Mutations in a nanobody directed at a TusA family sulfurtransferase

The target is a sulfurtransferase TusA family protein from Candidatus Bipolaricaulota.

Target sequence: MTRHHSSQKVLDLRGLKCPLTFVHLRLAFEEMNAGQLLRILIDDKLASVDVPKNAELEGHQVLSVKTLSDQLWEVCVRKAPFSDSPAS

Starting nanobody, numbered sequentially along the chain: QVQLVETGGGLVQAGGSLRLSCAASGNISRFNVLGWYRQAPGKQRELVAAIENDGSIQYADSVQGRFTISRDNAKNAVYLQMNSLTPEDTAVYFCNAVLPDPRDPSRFPDYWGQGTQVTVSS

None of these binders has been made or assayed, so structures and binding effects alike are predictions.

The first design changes S to Q at position 106, in CDR3, and its predicted binding is judged better than that of the starting nanobody. The serine grazes target N54 and L57, whereas the glutamine grazes only L57. These marginal contacts do not explain the gain. Q106 is carried forward, and this design becomes the running best.

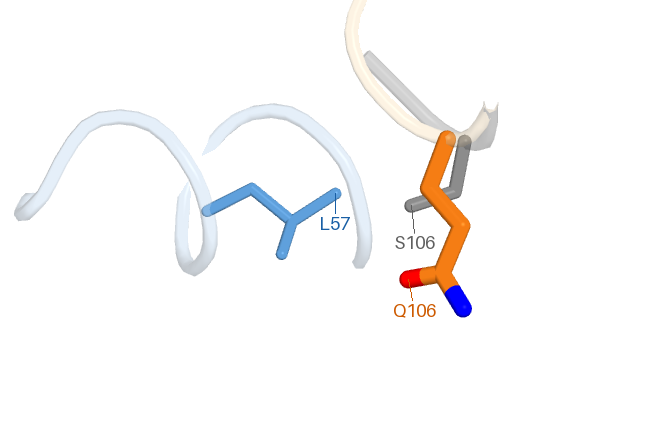
S to Q at position 106 beside target L57, with the old side chain in gray, the new one in orange and the target in blue. Only one of the repeated predictions is pictured each time, with dashes for its possible hydrogen bonds; the description keeps to bonds found in a majority of the models.

Following two mutations, Q to I at position 106 and R to L at position 107, the nanobody is predicted to bind far more weakly. In the running best, R107 rests against target L57 and hydrogen-bonds to its backbone. The mutant cannot be placed reliably on the target. A leucine side chain has no hydrogen-bond donor, which may contribute, but the two mutations cannot be separated. Neither is kept.

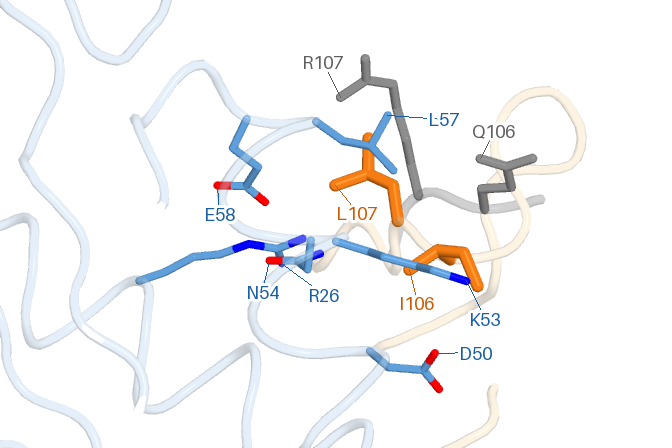
Q to I at position 106 and R to L at position 107, with target residues including N54, L57 and E58.

Changing E to Y at position 52, in CDR2, strengthens predicted binding. The glutamate hardly reaches target K17, while the tyrosine lies against K17 and L20 and hydrogen-bonds to the K17 backbone. Its ring probably suits the hydrocarbon parts of these side chains while still offering a polar tip. Elsewhere, binder Y37 gains packing and a hydrogen bond with target H24, and binder S56 gains a hydrogen bond to K17. Y52 joins the running best.

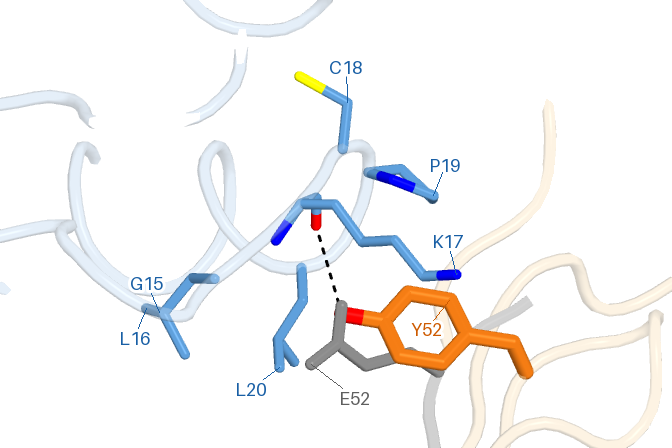
E to Y at position 52, with the target stretch from G15 to L20.

Where V to W at position 33 is combined with F to M at position 108, modelled affinity slips. W33 keeps the valine's contacts with target P19 and L20 and adds V23, while M108 retains the phenylalanine's partners. The backbone at binder positions 106 and 107 gains hydrogen bonds to target N54, but binder N32 loses P19 and binder D110 loses V23. Either added bulk at 33 or the missing ring at 108 could be responsible, and both mutations are dropped.

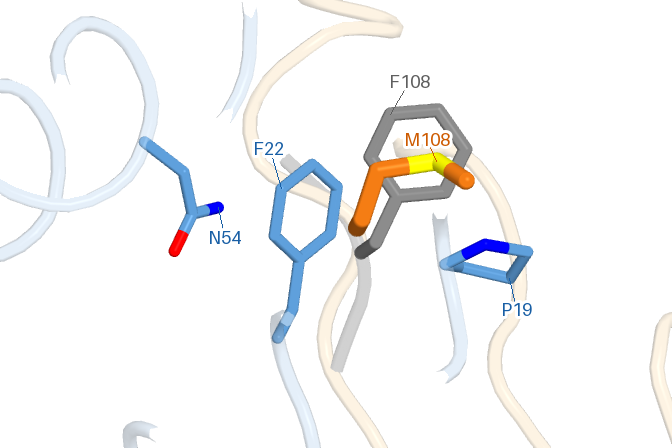
F to M at position 108, with target P19, F22 and N54.

The mutation of D to M at position 110 greatly weakens predicted binding. The aspartate touches target V23 and forms a salt bridge with R26; the methionine lies against F22, V23 and R26 with no charge pairing. Although binder Q106 gains a backbone hydrogen bond to target N54, binder Y37 parts from H24 and binder R107 loses its bond to L57. A longer, nonpolar side chain may therefore shift how the whole nanobody sits. D110 stays.

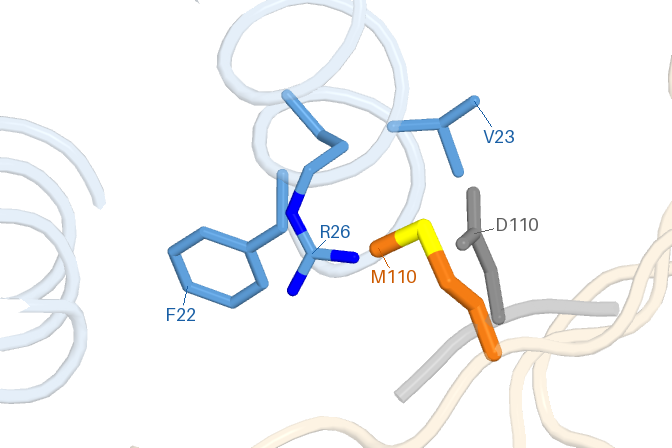
D to M at position 110, with target F22, V23 and R26.

The design with F to Y at position 108 is judged about equivalent to the running best in predicted binding. Both rings rest on target P19 and F22, and both residues hydrogen-bond to target R26 through their own backbone. The added hydroxyl appears to be tolerated without finding a useful partner, and F108 remains in place.

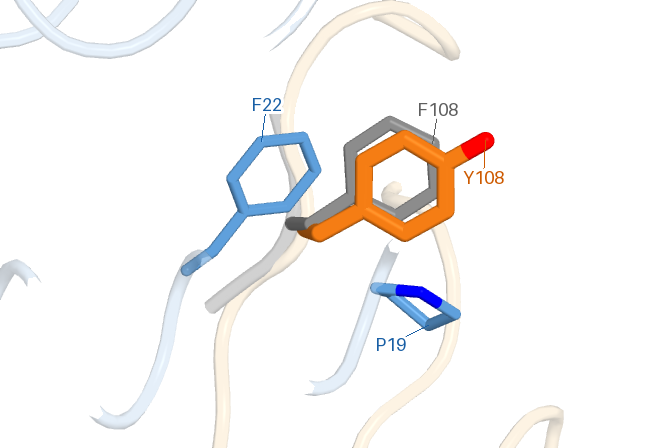
F to Y at position 108, with target P19 and F22.

Following a change of D to N at position 110, the nanobody is expected to bind about as strongly as before. Asparagine keeps the contact with target V23 but gives up the salt bridge to R26. This suggests that charge is dispensable here, and that methionine fares badly because of its size or nonpolar character. The running best keeps the aspartate.

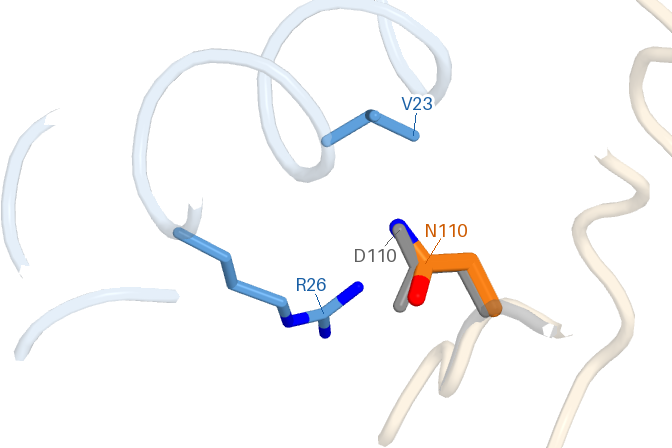
D to N at position 110, with target V23 and R26.

The mutation of Y to A at position 52 is classed as sharply reducing predicted affinity. No dependable binding pose emerges, so the alanine's contacts are unknown. A methyl group is unlikely to replace the tyrosine's packing on target K17 and L20, and it cannot hydrogen-bond to the K17 backbone. Together with the earlier gain over glutamate, this points to Y52 as an anchor, and it is retained.

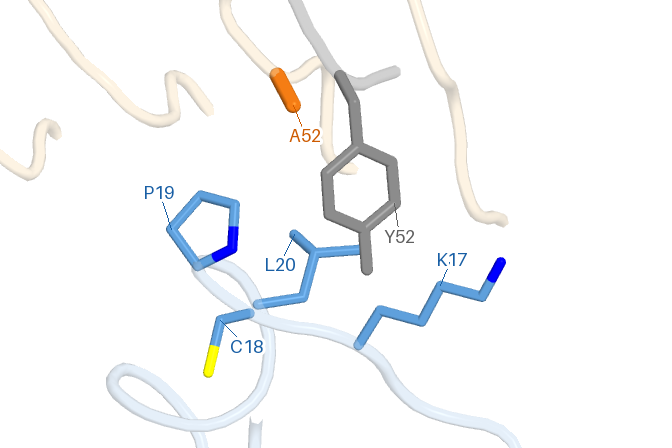
Y to A at position 52, with target K17, C18, P19 and L20.

Where V to L at position 98 and Y to F at position 111 are made together, computed affinity falls steeply. L98 adds target V23 to the valine's contact with P19, and neither residue at 111 touches the target consistently. Meanwhile, binder V33, Y37 and W112 lose their packing on target L20, H24 and L27, respectively. The larger leucine may push the nanobody off this helix, although an indirect effect of position 111 cannot be excluded. The pair is discarded.

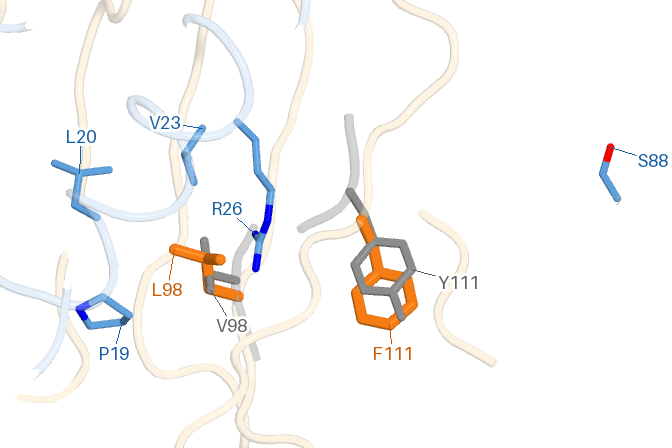
V to L at position 98 and Y to F at position 111, with target residues including P19, L20, V23 and R26.

Changing N to R at position 96 severely weakens predicted binding. The asparagine sits against target V23, and with arginine in its place the complex has no trustworthy arrangement. A long, charged side chain is plausibly hard to fit against a nonpolar residue that binder Y37, D110 and W112 already surround. N96 is kept.

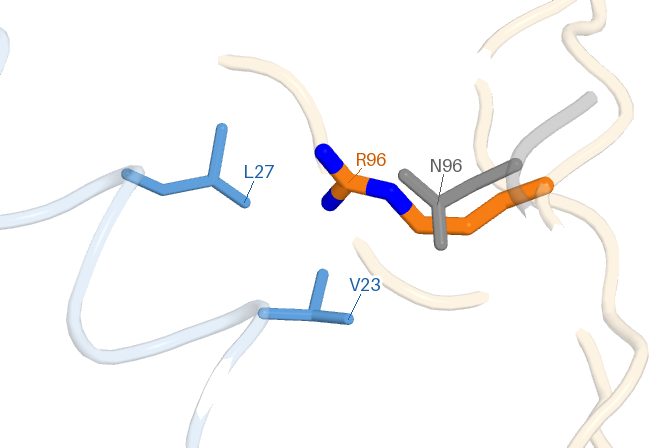
N to R at position 96, with target V23 and L27.

The design combining Q to N at position 58 with F to W at position 108 is judged better than the running best in predicted binding. Like the glutamine, N58 hydrogen-bonds to the backbone of target G15 and touches L16. W108 likewise preserves the packing on target P19 and F22 and the bond from its own backbone to R26. A broader ring or a shorter, less flexible amide might serve the same partners better, but the unchanged contacts do not show which matters. Both mutations are carried forward.

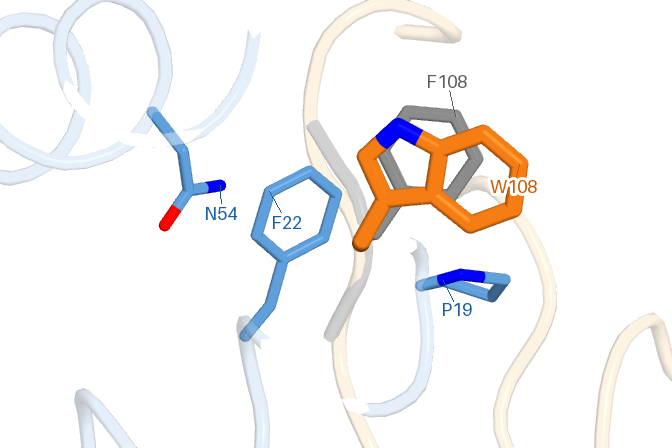
F to W at position 108, with target P19, F22 and N54.

Following W to V at position 108 and D to E at position 110, the nanobody is predicted to bind much more weakly. Valine retains target F22 and the backbone-mediated bond to R26 but no longer reaches P19. Glutamate keeps the R26 salt bridge, yet lies against R26 instead of V23, and binder R107 loses its hydrogen bond to target L57. Preserving the charge pair thus seems insufficient when the surrounding fit changes. Neither mutation is adopted.

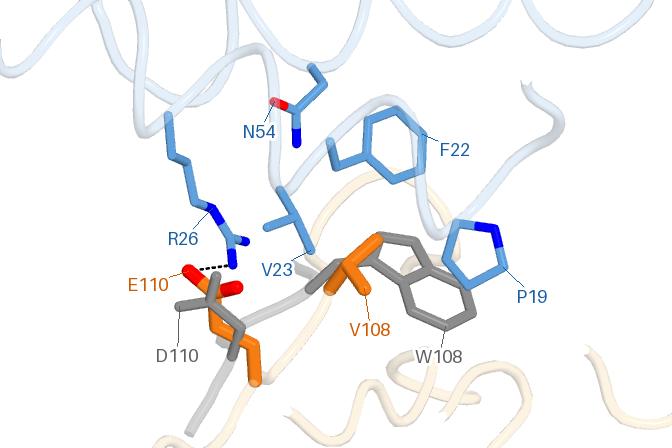
W to V at position 108 and D to E at position 110, with target residues including P19, F22, V23 and R26.

The mutation of N to E at position 32, in CDR1, is classed as roughly neutral for predicted affinity. Both side chains lean on target P19, and the new carboxylate forms no salt bridge. This contact seems indifferent to the extra length and charge, and the running best retains N32.

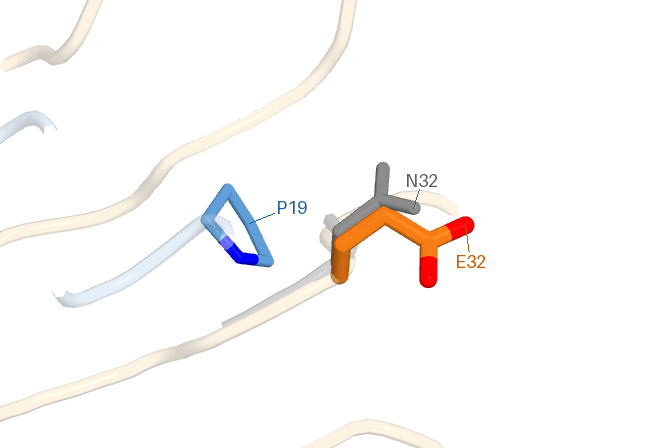
N to E at position 32, with target P19.

Where N to S at position 53 accompanies Q to S at position 106, modelled affinity is essentially preserved. Position 53 has no lasting contact with the target in either form, and S106 brushes target L57 as the glutamine does. The contacts leave open why undoing the first mutation costs so little here; the change at 53 or the intervening mutations may compensate. The running best is unchanged.

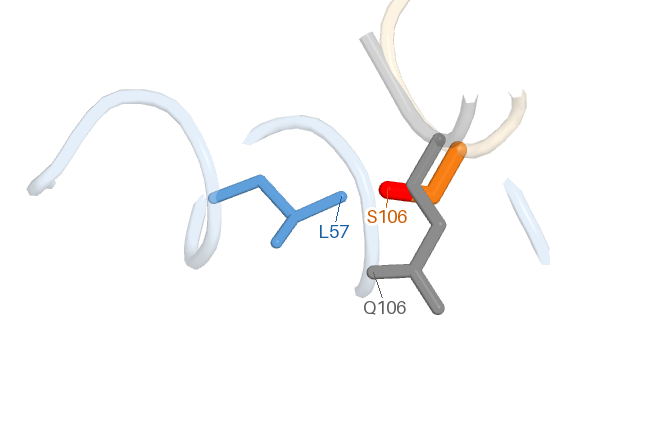
Q to S at position 106, with target L57.

Changing R to W at position 107 together with D to W at position 110 greatly weakens predicted binding. W107 gives up the hydrogen bond to the backbone of target L57 and only skims R26. W110 spreads over target V23, R26 and L27 without the salt bridge, while binder N96 loses contact with V23. The bulky rings probably disrupt more than their added surface repays, and both are rejected.

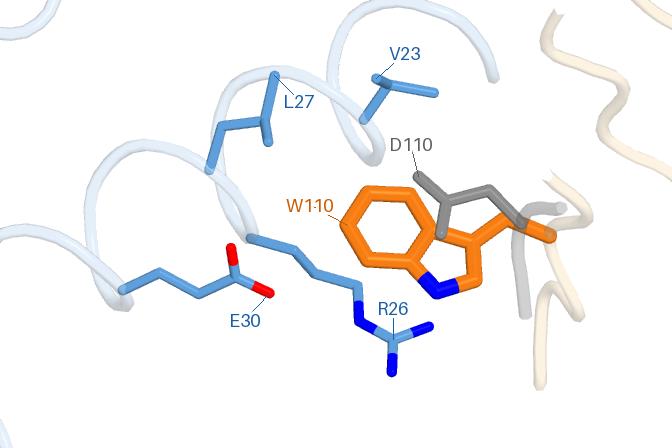
D to W at position 110, with target V23, R26, L27 and E30.

The design with W to F at position 108 and D to M at position 110 is judged worse than the running best in predicted binding. F108 still covers target P19 and F22, but its backbone no longer bonds to R26. M110 touches target V23 and R26 without a salt bridge. The decline agrees with the earlier methionine result, although the smaller ring may share the blame, and neither mutation is kept.

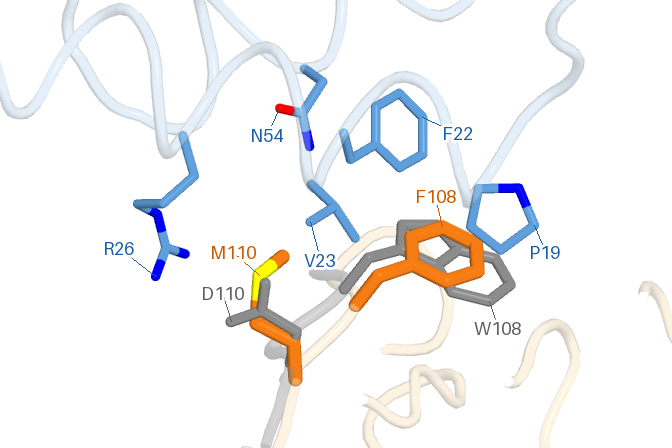
W to F at position 108 and D to M at position 110, with target residues including P19, F22, V23 and R26.

The best design overall carries E to Y at position 52, Q to N at position 58, S to Q at position 106 and F to W at position 108. It is predicted to bind far better than the starting nanobody, and its interface is modelled with confidence.

Final sequence: QVQLVETGGGLVQAGGSLRLSCAASGNISRFNVLGWYRQAPGKQRELVAAIYNDGSINYADSVQGRFTISRDNAKNAVYLQMNSLTPEDTAVYFCNAVLPDPRDPQRWPDYWGQGTQVTVSS

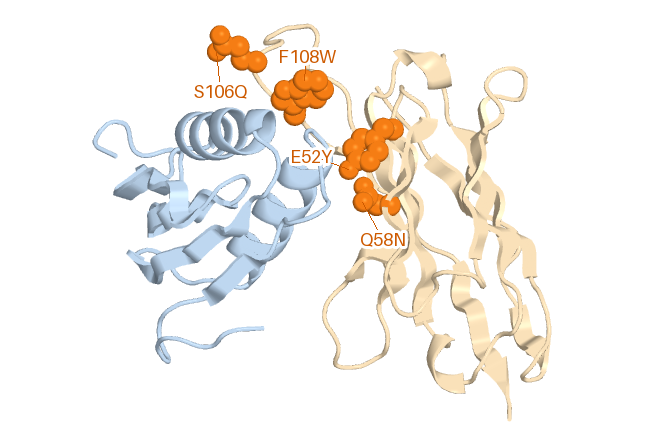
The whole final complex, with the target in pale blue, the binder in pale orange and the side chains that differ from the start as orange spheres.

The predictions favor a binder that holds the target loop from G15 to P19 and fits closely along the helix that follows. At the loop, they favor tyrosine at binder position 52, which combines packing with a hydrogen bond to the backbone of target K17. Binder D54 and S56 add polar contacts to that lysine, and an amide at 58 bonds to the backbone of target G15. Along the helix, framework residues Y37, Q44, L47 and W112 together cover target V23, H24, L27 and E31.

In CDR3, the predictions favor an aromatic ring at 108 over target P19 and F22, and a short polar residue at 110 beside target V23, with aspartate and asparagine serving about equally. They also lean toward keeping arginine at 107 and valine at 98, along with valine at 33 in CDR1, though the evidence for these comes only from paired mutations. Binder positions 32 and 53 appear more permissive. The changes to avoid, on predicted grounds, are removing the ring at 52, placing arginine at 96 and putting a long nonpolar side chain at 110. Larger side chains near target V23 repeatedly accompany lost contacts elsewhere and weaker predicted binding.